# A nanobody against a bAvd-like domain

The target is a bAvd-like domain-containing protein from candidate-phyla bacteria: MDHNSISLIPKAYELHKNLYQVLKTFPKGDKYNLGNEIKLNSINLLELFLEAESTPKEWKMPLLNKANVKLSMLKLFIRLANDLGIIDQKTMINIQEQLQEVGRMLGGWIKFLTKT

The starting nanobody is: QVQLQESGGGLVQPGGSLRLSCAASGSIGFILTMGWYRQTPGNQRELVATIFRTMPNYYADSLKGRFTISRENAENTVYLQMNSLKPEDTAIYYCKYSVLGPRLTVENYWGQGTQVTVSS

Predicted structure:
Amino acid sequence: MDHNSISLIPKAYELHKNLYQVLKTFPKGDKYNLGNEIKLNSINLLELFLEAESTPKEWKMPLLNKANVKLSMLKLFIRLANDLGIIDQKTMINIQEQLQEVGRMLGGWIKFLTKT
Amino acid sequence: QVQLQESGGGLVQPGGSLRLSCAASGSIGFILTMGWYRQTPGNQRELVATIFRTMPNYYADSLKGRFTISRENAENTVYLQMNSLKPEDTAIYYCKYSVLGPRLTVENYWGQGTQVTVSS
């Protein structure tokens, strides 16, 4: 059933690894504030995908909708990190490309589940 | 090797109650979900209830609030409290744990099953 999750979960893991490395470069004050929000949203995103894989079809949608919120917050926080000069534009674009790819896969999974 | 063992099944009259438990032997790893399924002869296992990490517990609509799933945090034990039992609840009940496996796969472990029979 979950061919949609086969590549999504590894992509979310790679996103988390990239974010973890980028967060090492945050100034100490930002690391424990904005950086922590980024870390937590990224971890929660991965957890939600794993739980959705483990769950019957009827319960996947609430998990995936929550994942969509977490993804949106990540996009916002990464833009904010660039606006504040914490990360440069090249780093922001790299992360946003990963976020967009995860978003397309998540959207595909949601679309699949809403078909009758 | 991890094995799941259900207990608490048996024969009960309609309207009665049973409490099922499921314990894991060995190191189970990182648990994603824990749940109960049931199966009647000639049919596929159906979901009864599931515990999630970040969402409210799920219950099949057919239970009408008669069953409660819970867990004991320290021991990785999951319970199913079954109240107001009906003959249609007669089935083999299986616990299932979904665990994070290598390479980000989901690995499912099933118990051997415990019989619940609701009969006058």
């Amino acid at each position: 059933m979950d061919h949609n999750s086969i590549s999504l979960i590894p992509k979310a893991y790679e996103l988390h690894k990239n974010l973890y490395q980028v967060l090492k470069t945050f100034p100490k004050g930002d690391k424990y504030n904005l950086g922590n929000e980024i870390k937590l949203n990224s971890i929660n995103l991965l957890e939600l995908f794993l739980e959705a894989e483990s769950t019957p079809k009827e319960w996947k949608m609430p998990l995936l909708n929550k994942a969509n919120v977490k993804l949106s917050m990540l996009k916002l926080f990464i833009r904010l990190a660039n606006d504040l000069g914490i990360i440069d534009q090249k780093t922001m674009i790299n992360i946003q490309e990963q976020l967009q790819e995860v978003g397309r896969m998540l959207g595909g999974w949601i679309k699949f589940l809403t078909k009758t | 090797q991890v094995q799941l063992q259900e207990s608490g099944g048996g024969l009960v009259q309609p309207g009665g109650s049973l409490r099922l438990s499921c314990a894991a032997s060995g190191s189970i790893g990182f648990i994603l979900t824990m749940g109960w399924y049931r199966q009647t002869p000639g049919n596929q296992r159906e979901l009864v209830a599931t515990i999630f990490r970040t969402m409210p517990n799920y219950y099949a609509d057919s239970l009408k609030g008669r069953f409660t799933i819970s867990r004991e945090n320290a021991e990785n034990t999951v319970y199913l409290q079954m109240n107001s039992l009906k003959p249609e609840d007669t089935a083999i009940y299986y616990c299932k744990y979904s665990v994070l496996g290598p390479r980000l796969t989901v690995e499912n472990y099933w118990g051997q099953g415990t019989q619940v029979t609701v009969s006058s």

The site is mostly helical. On the target, acidic E47 and E51 lie among hydrophobic residues such as L50, W59 and L63, with I9 and Y13 on another helical stretch. Numbering is sequential along each chain, without an antibody scheme.

All structures, and all judgments of whether binding rises, falls or holds, are computed rather than measured. Each step mutates the baseline, the best design so far.

## CDR2 and the CDR3 flank

Step 1. Binder F52 rests on target T55 and L63, and Y58 on target W59. In CDR3, S98 grazes target S54 and L100 meets target L50. What do F52M, Y58F, S98T and L100I do together?

Prediction: The effect is strongly negative, with no reliable pose. Even conservative mutations change shape, which may spoil several fits at once.

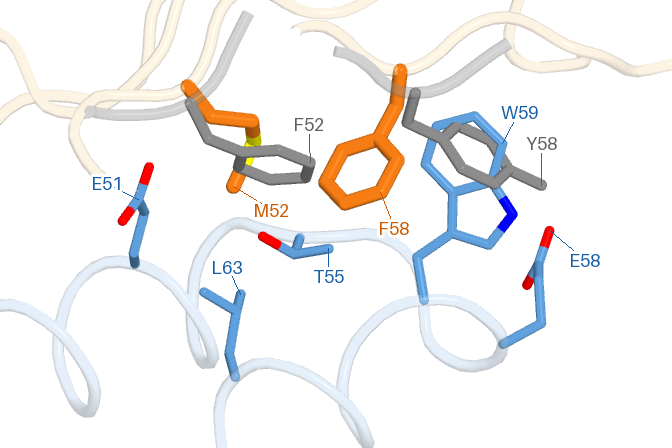
F52M and Y58F near target T55, W59 and L63, with old side chains gray, new ones orange and target residues blue. Only one of the repeated predictions is pictured each time, with dashes for its possible hydrogen bonds; the text goes by what most predictions agree on, which may be fewer bonds.

Step 2. Binder R53 forms a salt bridge with target E47, while T54 hydrogen-bonds to target E51 and K66. How do R53N and T54K fare?

Prediction: The variant is less likely to bind, by the model, and its placement is uncertain. Moving the positive charge along by one residue may not replace the salt bridge.

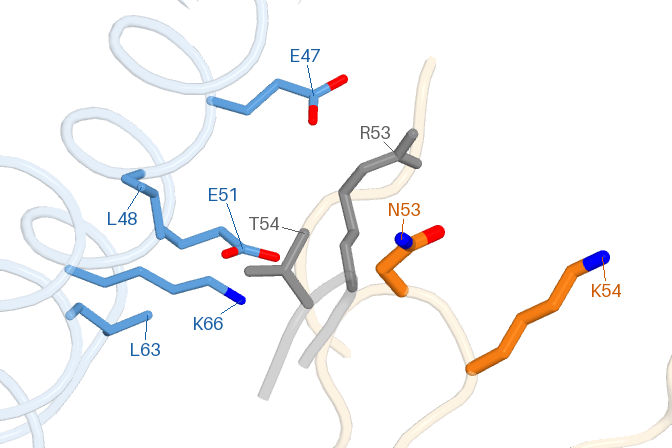
R53N and T54K on the earlier pose, near target E47, E51 and K66.

Step 3. Next to T54 and its hydrogen bonds, binder M55 lies against target P62, L63 and K66. What follows from T54R and M55I?

Prediction: Binding is about unchanged, so the baseline stays. The nanobody shifts, and neither new residue keeps a stable contact. New contacts, from binder T33 to target S54 and binder F52 to target E47 and L50, may compensate.

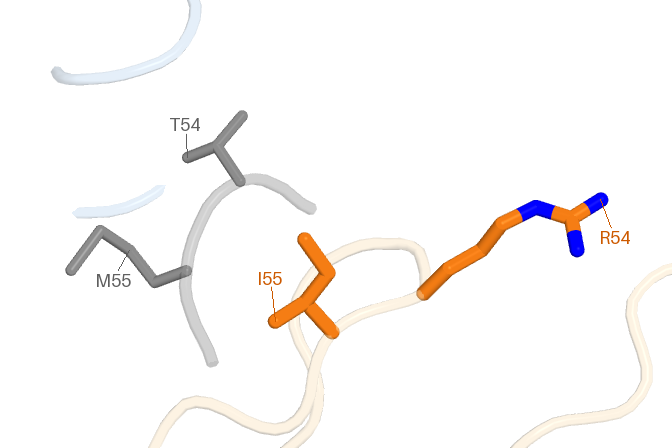
T54R and M55I, with the old binder laid onto the new pose and no target residue close enough to draw.

Step 4. Binder L104 leans on target I9 and Y13, while F52, T54 and Y58 contact target L63, E51 and W59, respectively. What about F52M, T54Y, Y58W and L104R?

Prediction: Binding becomes much less likely, and no dependable pose emerges. Extra bulk in CDR2 or a charge against the hydrophobic patch could be responsible.

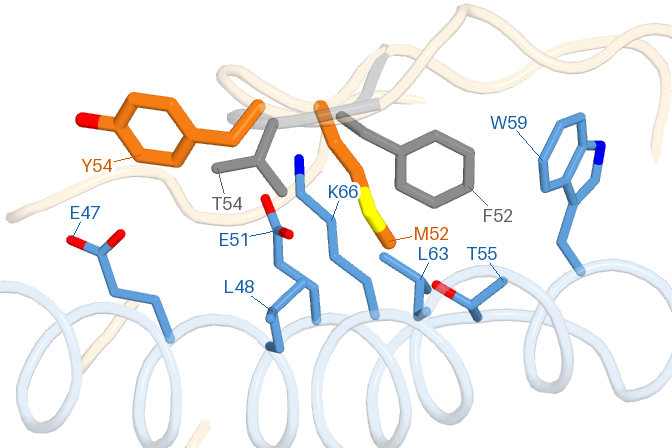
T54Y and F52M on the earlier pose, near target E51, T55 and L63.

Step 5. Binder S98 and L100 sit by target S54 and L50. What is the effect of S98D with L100M?

Prediction: It is strongly negative, and the model cannot place the nanobody with confidence. Aspartate may be unwelcome near target E51, though methionine's part cannot be separated.

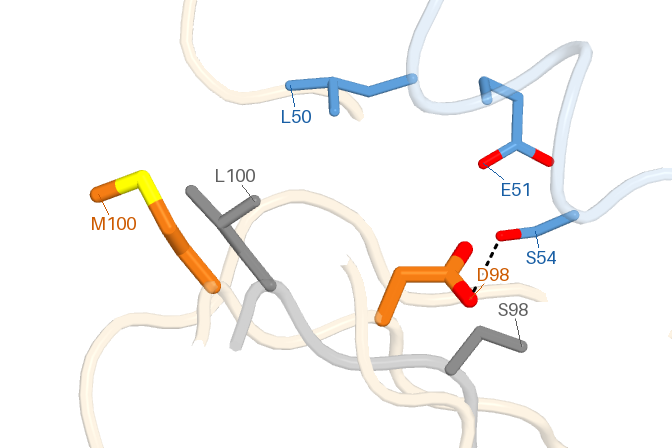
S98D and L100M near target L50, E51 and S54.

Step 6. Binder F52 covers target T55 and L63, and T54 bonds to target E51. How does F52Y with T54A compare?

Prediction: This variant is far less likely to bind and has no trustworthy pose. Alanine lacks threonine's hydrogen-bonding hydroxyl, while tyrosine may bury a hydroxyl without a partner.

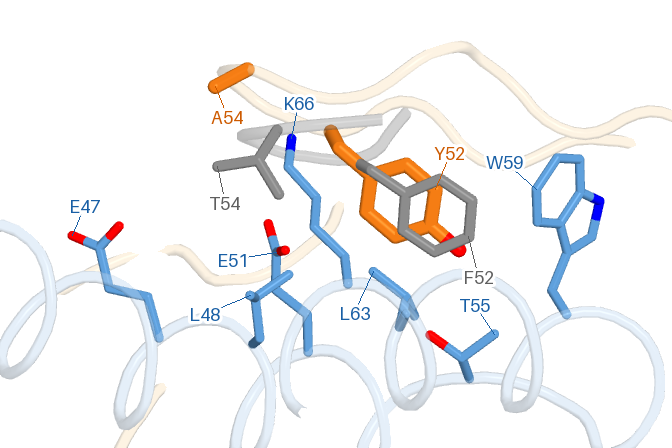
T54A and F52Y on the earlier pose, near target E51, T55 and L63.

Step 7. Binder T54 bonds to target E51 and K66, whereas N108 in CDR3 has no lasting contact. What do T54S and N108D bring?

Prediction: The effect is large and negative, leaving the pose unresolved. Serine keeps the hydroxyl, so the lost methyl group or the added negative charge may matter. The contacts do not settle which.

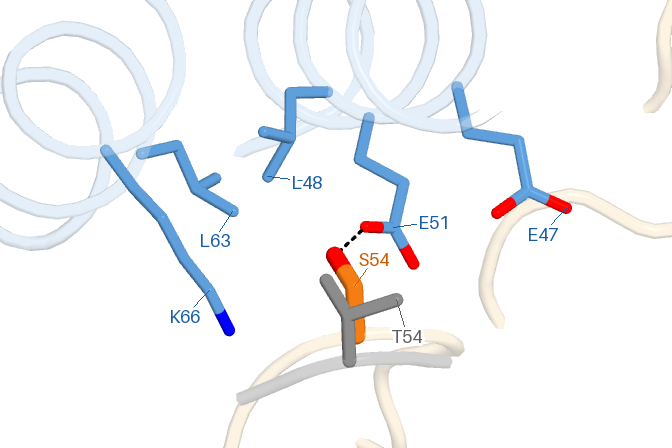
T54S near target E47, E51 and K66.

Step 8. Binder T54 faces target E51 and K66, and Y58 lies on target W59. What happens with T54R and Y58M?

Prediction: The effect is strongly positive, and this becomes the baseline. R54 makes a salt bridge with target E47, hydrogen-bonds to target N44 and keeps a backbone bond to target K66. Flexible M58 fits against target W59 and P62. Arginine's reach and charge seem to suit the acidic surface, but T54R also appeared in the neutral step 3, so the credit belongs to the pair.

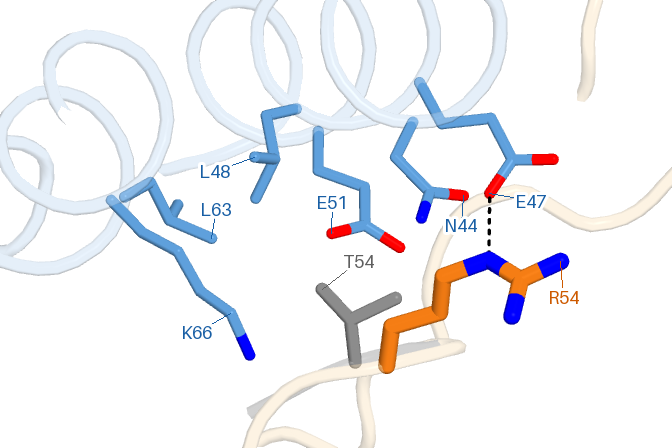
T54R near target N44, E47, E51 and K66.

## Around target E47, L50 and W59

Step 9. Binder L32 in CDR1 touches target L50, and R53 pairs with target E47. Where do L32V and R53K lead?

Prediction: Binding holds about level, and the baseline is retained. V32 contacts target L50 and E51, and K53 preserves the salt bridge. Each substitute probably does much the same job as its predecessor.

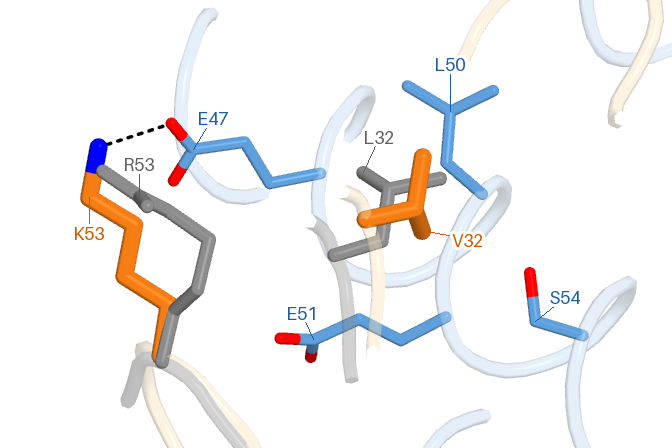
L32V and R53K near target E47, L50 and E51.

Step 10. Binder F52 now lies on target E51 and L63, and M58 on target W59 and P62. L32 and R53 still meet target L50 and E47. How do L32M, F52M, R53K and M58R fare?

Prediction: The model finds binding far less likely and gives no firm pose. R53K was tolerated in step 9, so suspicion falls on the others, including the charge placed at a hydrophobic contact.

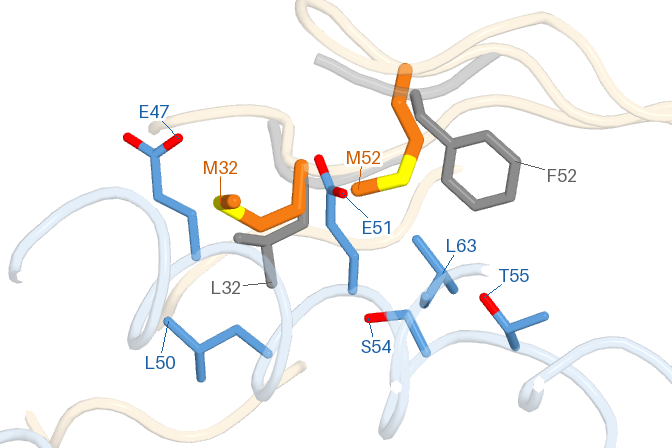
F52M and L32M on the earlier pose, near target L50, E51 and L63.

Step 11. Binder R53 and R54 both pair with target E47, while Y59 and S98 only brush target W59 and S54. What comes of R53I, R54L, Y59F and S98N?

Prediction: A large negative effect follows, with no credible pose. Hydrophobic replacements cannot form either salt bridge, a plausible cause.

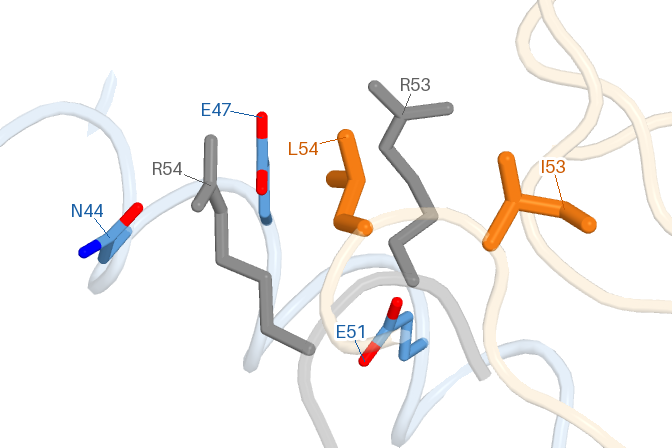
R54L and R53I on the earlier pose, near target N44, E47 and E51.

Step 12. Binder F52 contacts target E51 and L63, and L104 contacts target I9 and Y13. What do F52L and L104M change?

Prediction: The effect is negative. L52 keeps target E51 but loses L63, and M104 keeps target Y13 but loses I9. Binder M55 also leaves target L48. Thinner hydrophobic packing likely explains the decline.

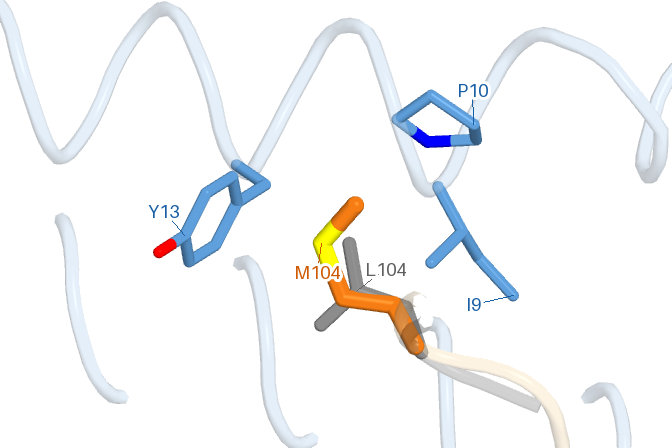
L104M near target I9, P10 and Y13.

Step 13. Binder R53 bridges to target E47, and M58 rests on target W59 and P62. What if R53H joins M58Y, a return to the starting residue?

Prediction: Binding is much less likely, and the pose is in doubt. Short, mostly neutral histidine may miss the salt bridge, and the rigid ring may fit less well than methionine.

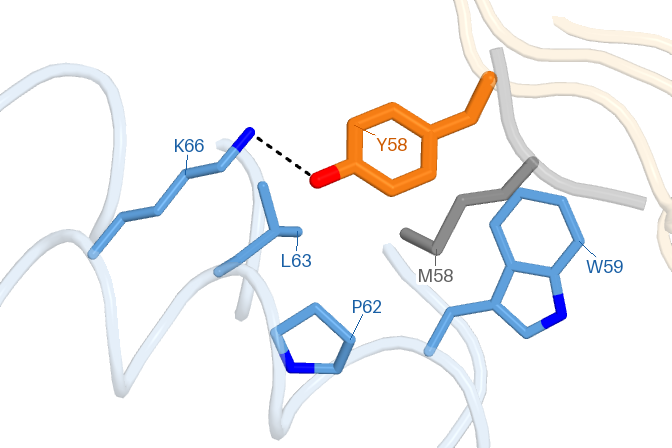
M58Y near target W59, P62 and L63.

Step 14. Binder V106 sits against target E53 and S54. F52, S98 and L104 touch target L63, S54 and Y13, respectively. How do F52L, S98A, L104E and V106I compare?

Prediction: They have a strongly negative effect, and no convincing pose remains. Glutamate on the hydrophobic patch is one suspect, and F52L also featured in the decline at step 12.

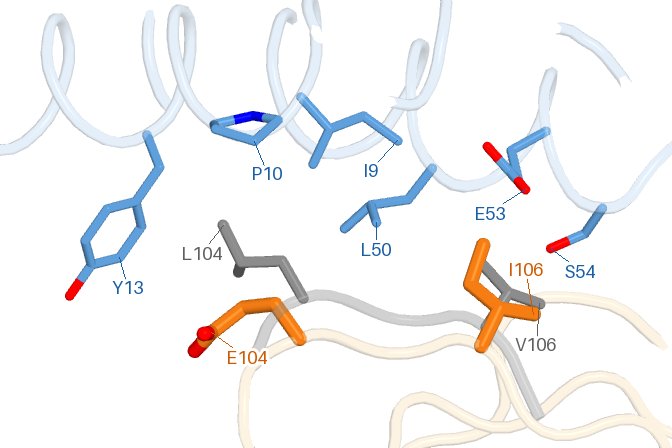
V106I and L104E near target I9, Y13, E53 and S54.

## CDR1 and the helix carrying L46

Step 15. Binder I31 has no persistent contact, and L32 rests on target L50. What is the effect of I31L and L32D?

Prediction: It is positive, giving a new baseline. The nanobody shifts so that L31 reaches target L46, while D32 only skims target L50. Binder T33 and T50 gain hydrogen bonds to target E51, although R53 loses its bonds to target E47 and E51, and R54 its bond to target N44. The benefit may come from the new seating as a whole.

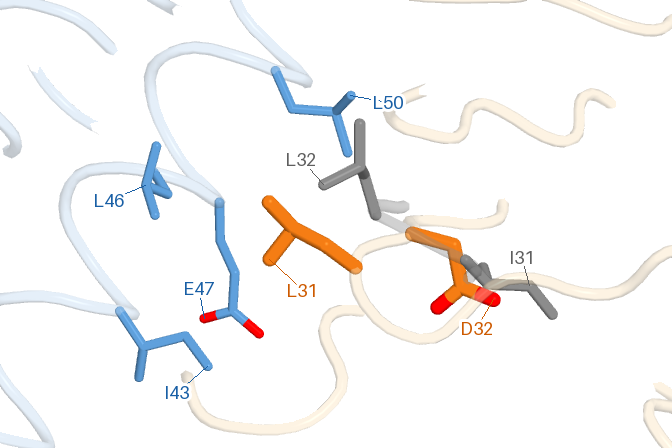
I31L and L32D near target L46 and L50, with the old binder laid onto the new pose.

Step 16. Binder F30 makes no stable contact, and L31 touches target L46. R54 lies along target L40 and I43 and pairs with target E47, while K96 hydrogen-bonds to target S54. What do F30I, L31F, R54Y and K96R do?

Prediction: The variant is more likely to bind and becomes the baseline. I30 still lacks a stable contact, and F31 stays on target L46. Y54 gives up the salt bridge but covers target L40, I43 and E47, while R96 forms a salt bridge with target E51. Binder R53 and M55 add backbone bonds to target E47. Tyrosine was part of the decline in step 4, so its value may depend on the pose and accompanying mutations.

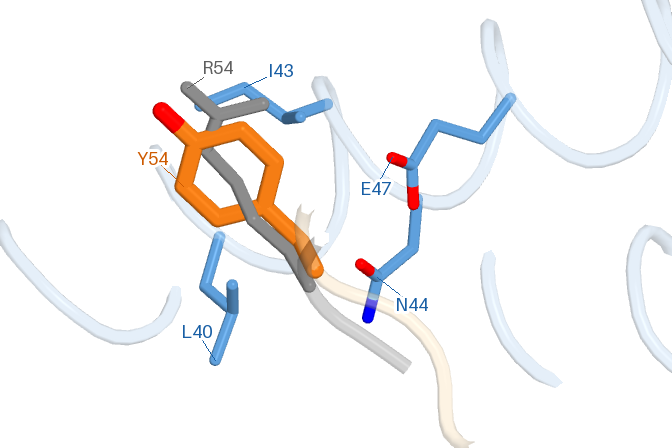
R54Y near target L40, I43, N44 and E47.

## The whole interface

The best design comes from step 16 and carries F30I, I31F, L32D, T54Y, Y58M and K96R relative to the start. By the model, it is far more likely to bind, and its interface is confidently placed.

Its sequence is: QVQLQESGGGLVQPGGSLRLSCAASGSIGIFDTMGWYRQTPGNQRELVATIFRYMPNMYADSLKGRFTISRENAENTVYLQMNSLKPEDTAIYYCRYSVLGPRLTVENYWGQGTQVTVSS

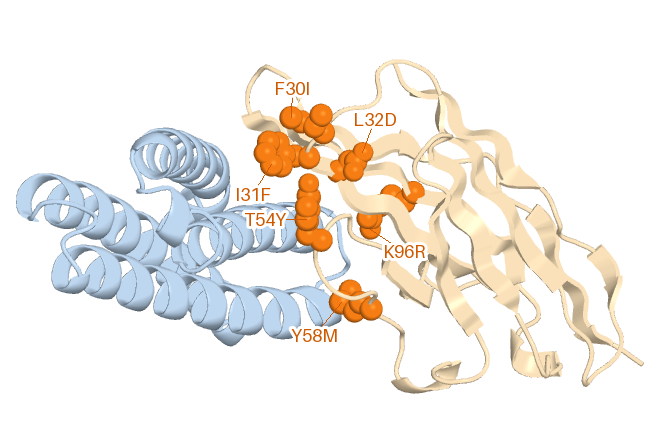
The final complex, with the target pale blue, the binder pale orange and side chains that differ from the start as orange spheres.

The predictions favor polar partners for the target's glutamates: binder T33, T50 and R96 for E51, and backbone bonds from binder positions 53 to 55 for E47. Around these they favor hydrophobic packing. Binder F31 covers target L46, Y54 covers target L40 and I43, and flexible M58 covers target W59 and L63. In CDR3, L100, L104 and V106 meet target I9, Y13 and L50, while S98 and N108 hydrogen-bond to target S54.

The predictions disfavor replacing binder F52, S98, L100 or L104, putting a charge at binder position 58 or 104, and removing the positive charge at binder position 53. Every step changed several residues, so these cautions describe combinations and do not establish the cost of any single mutation.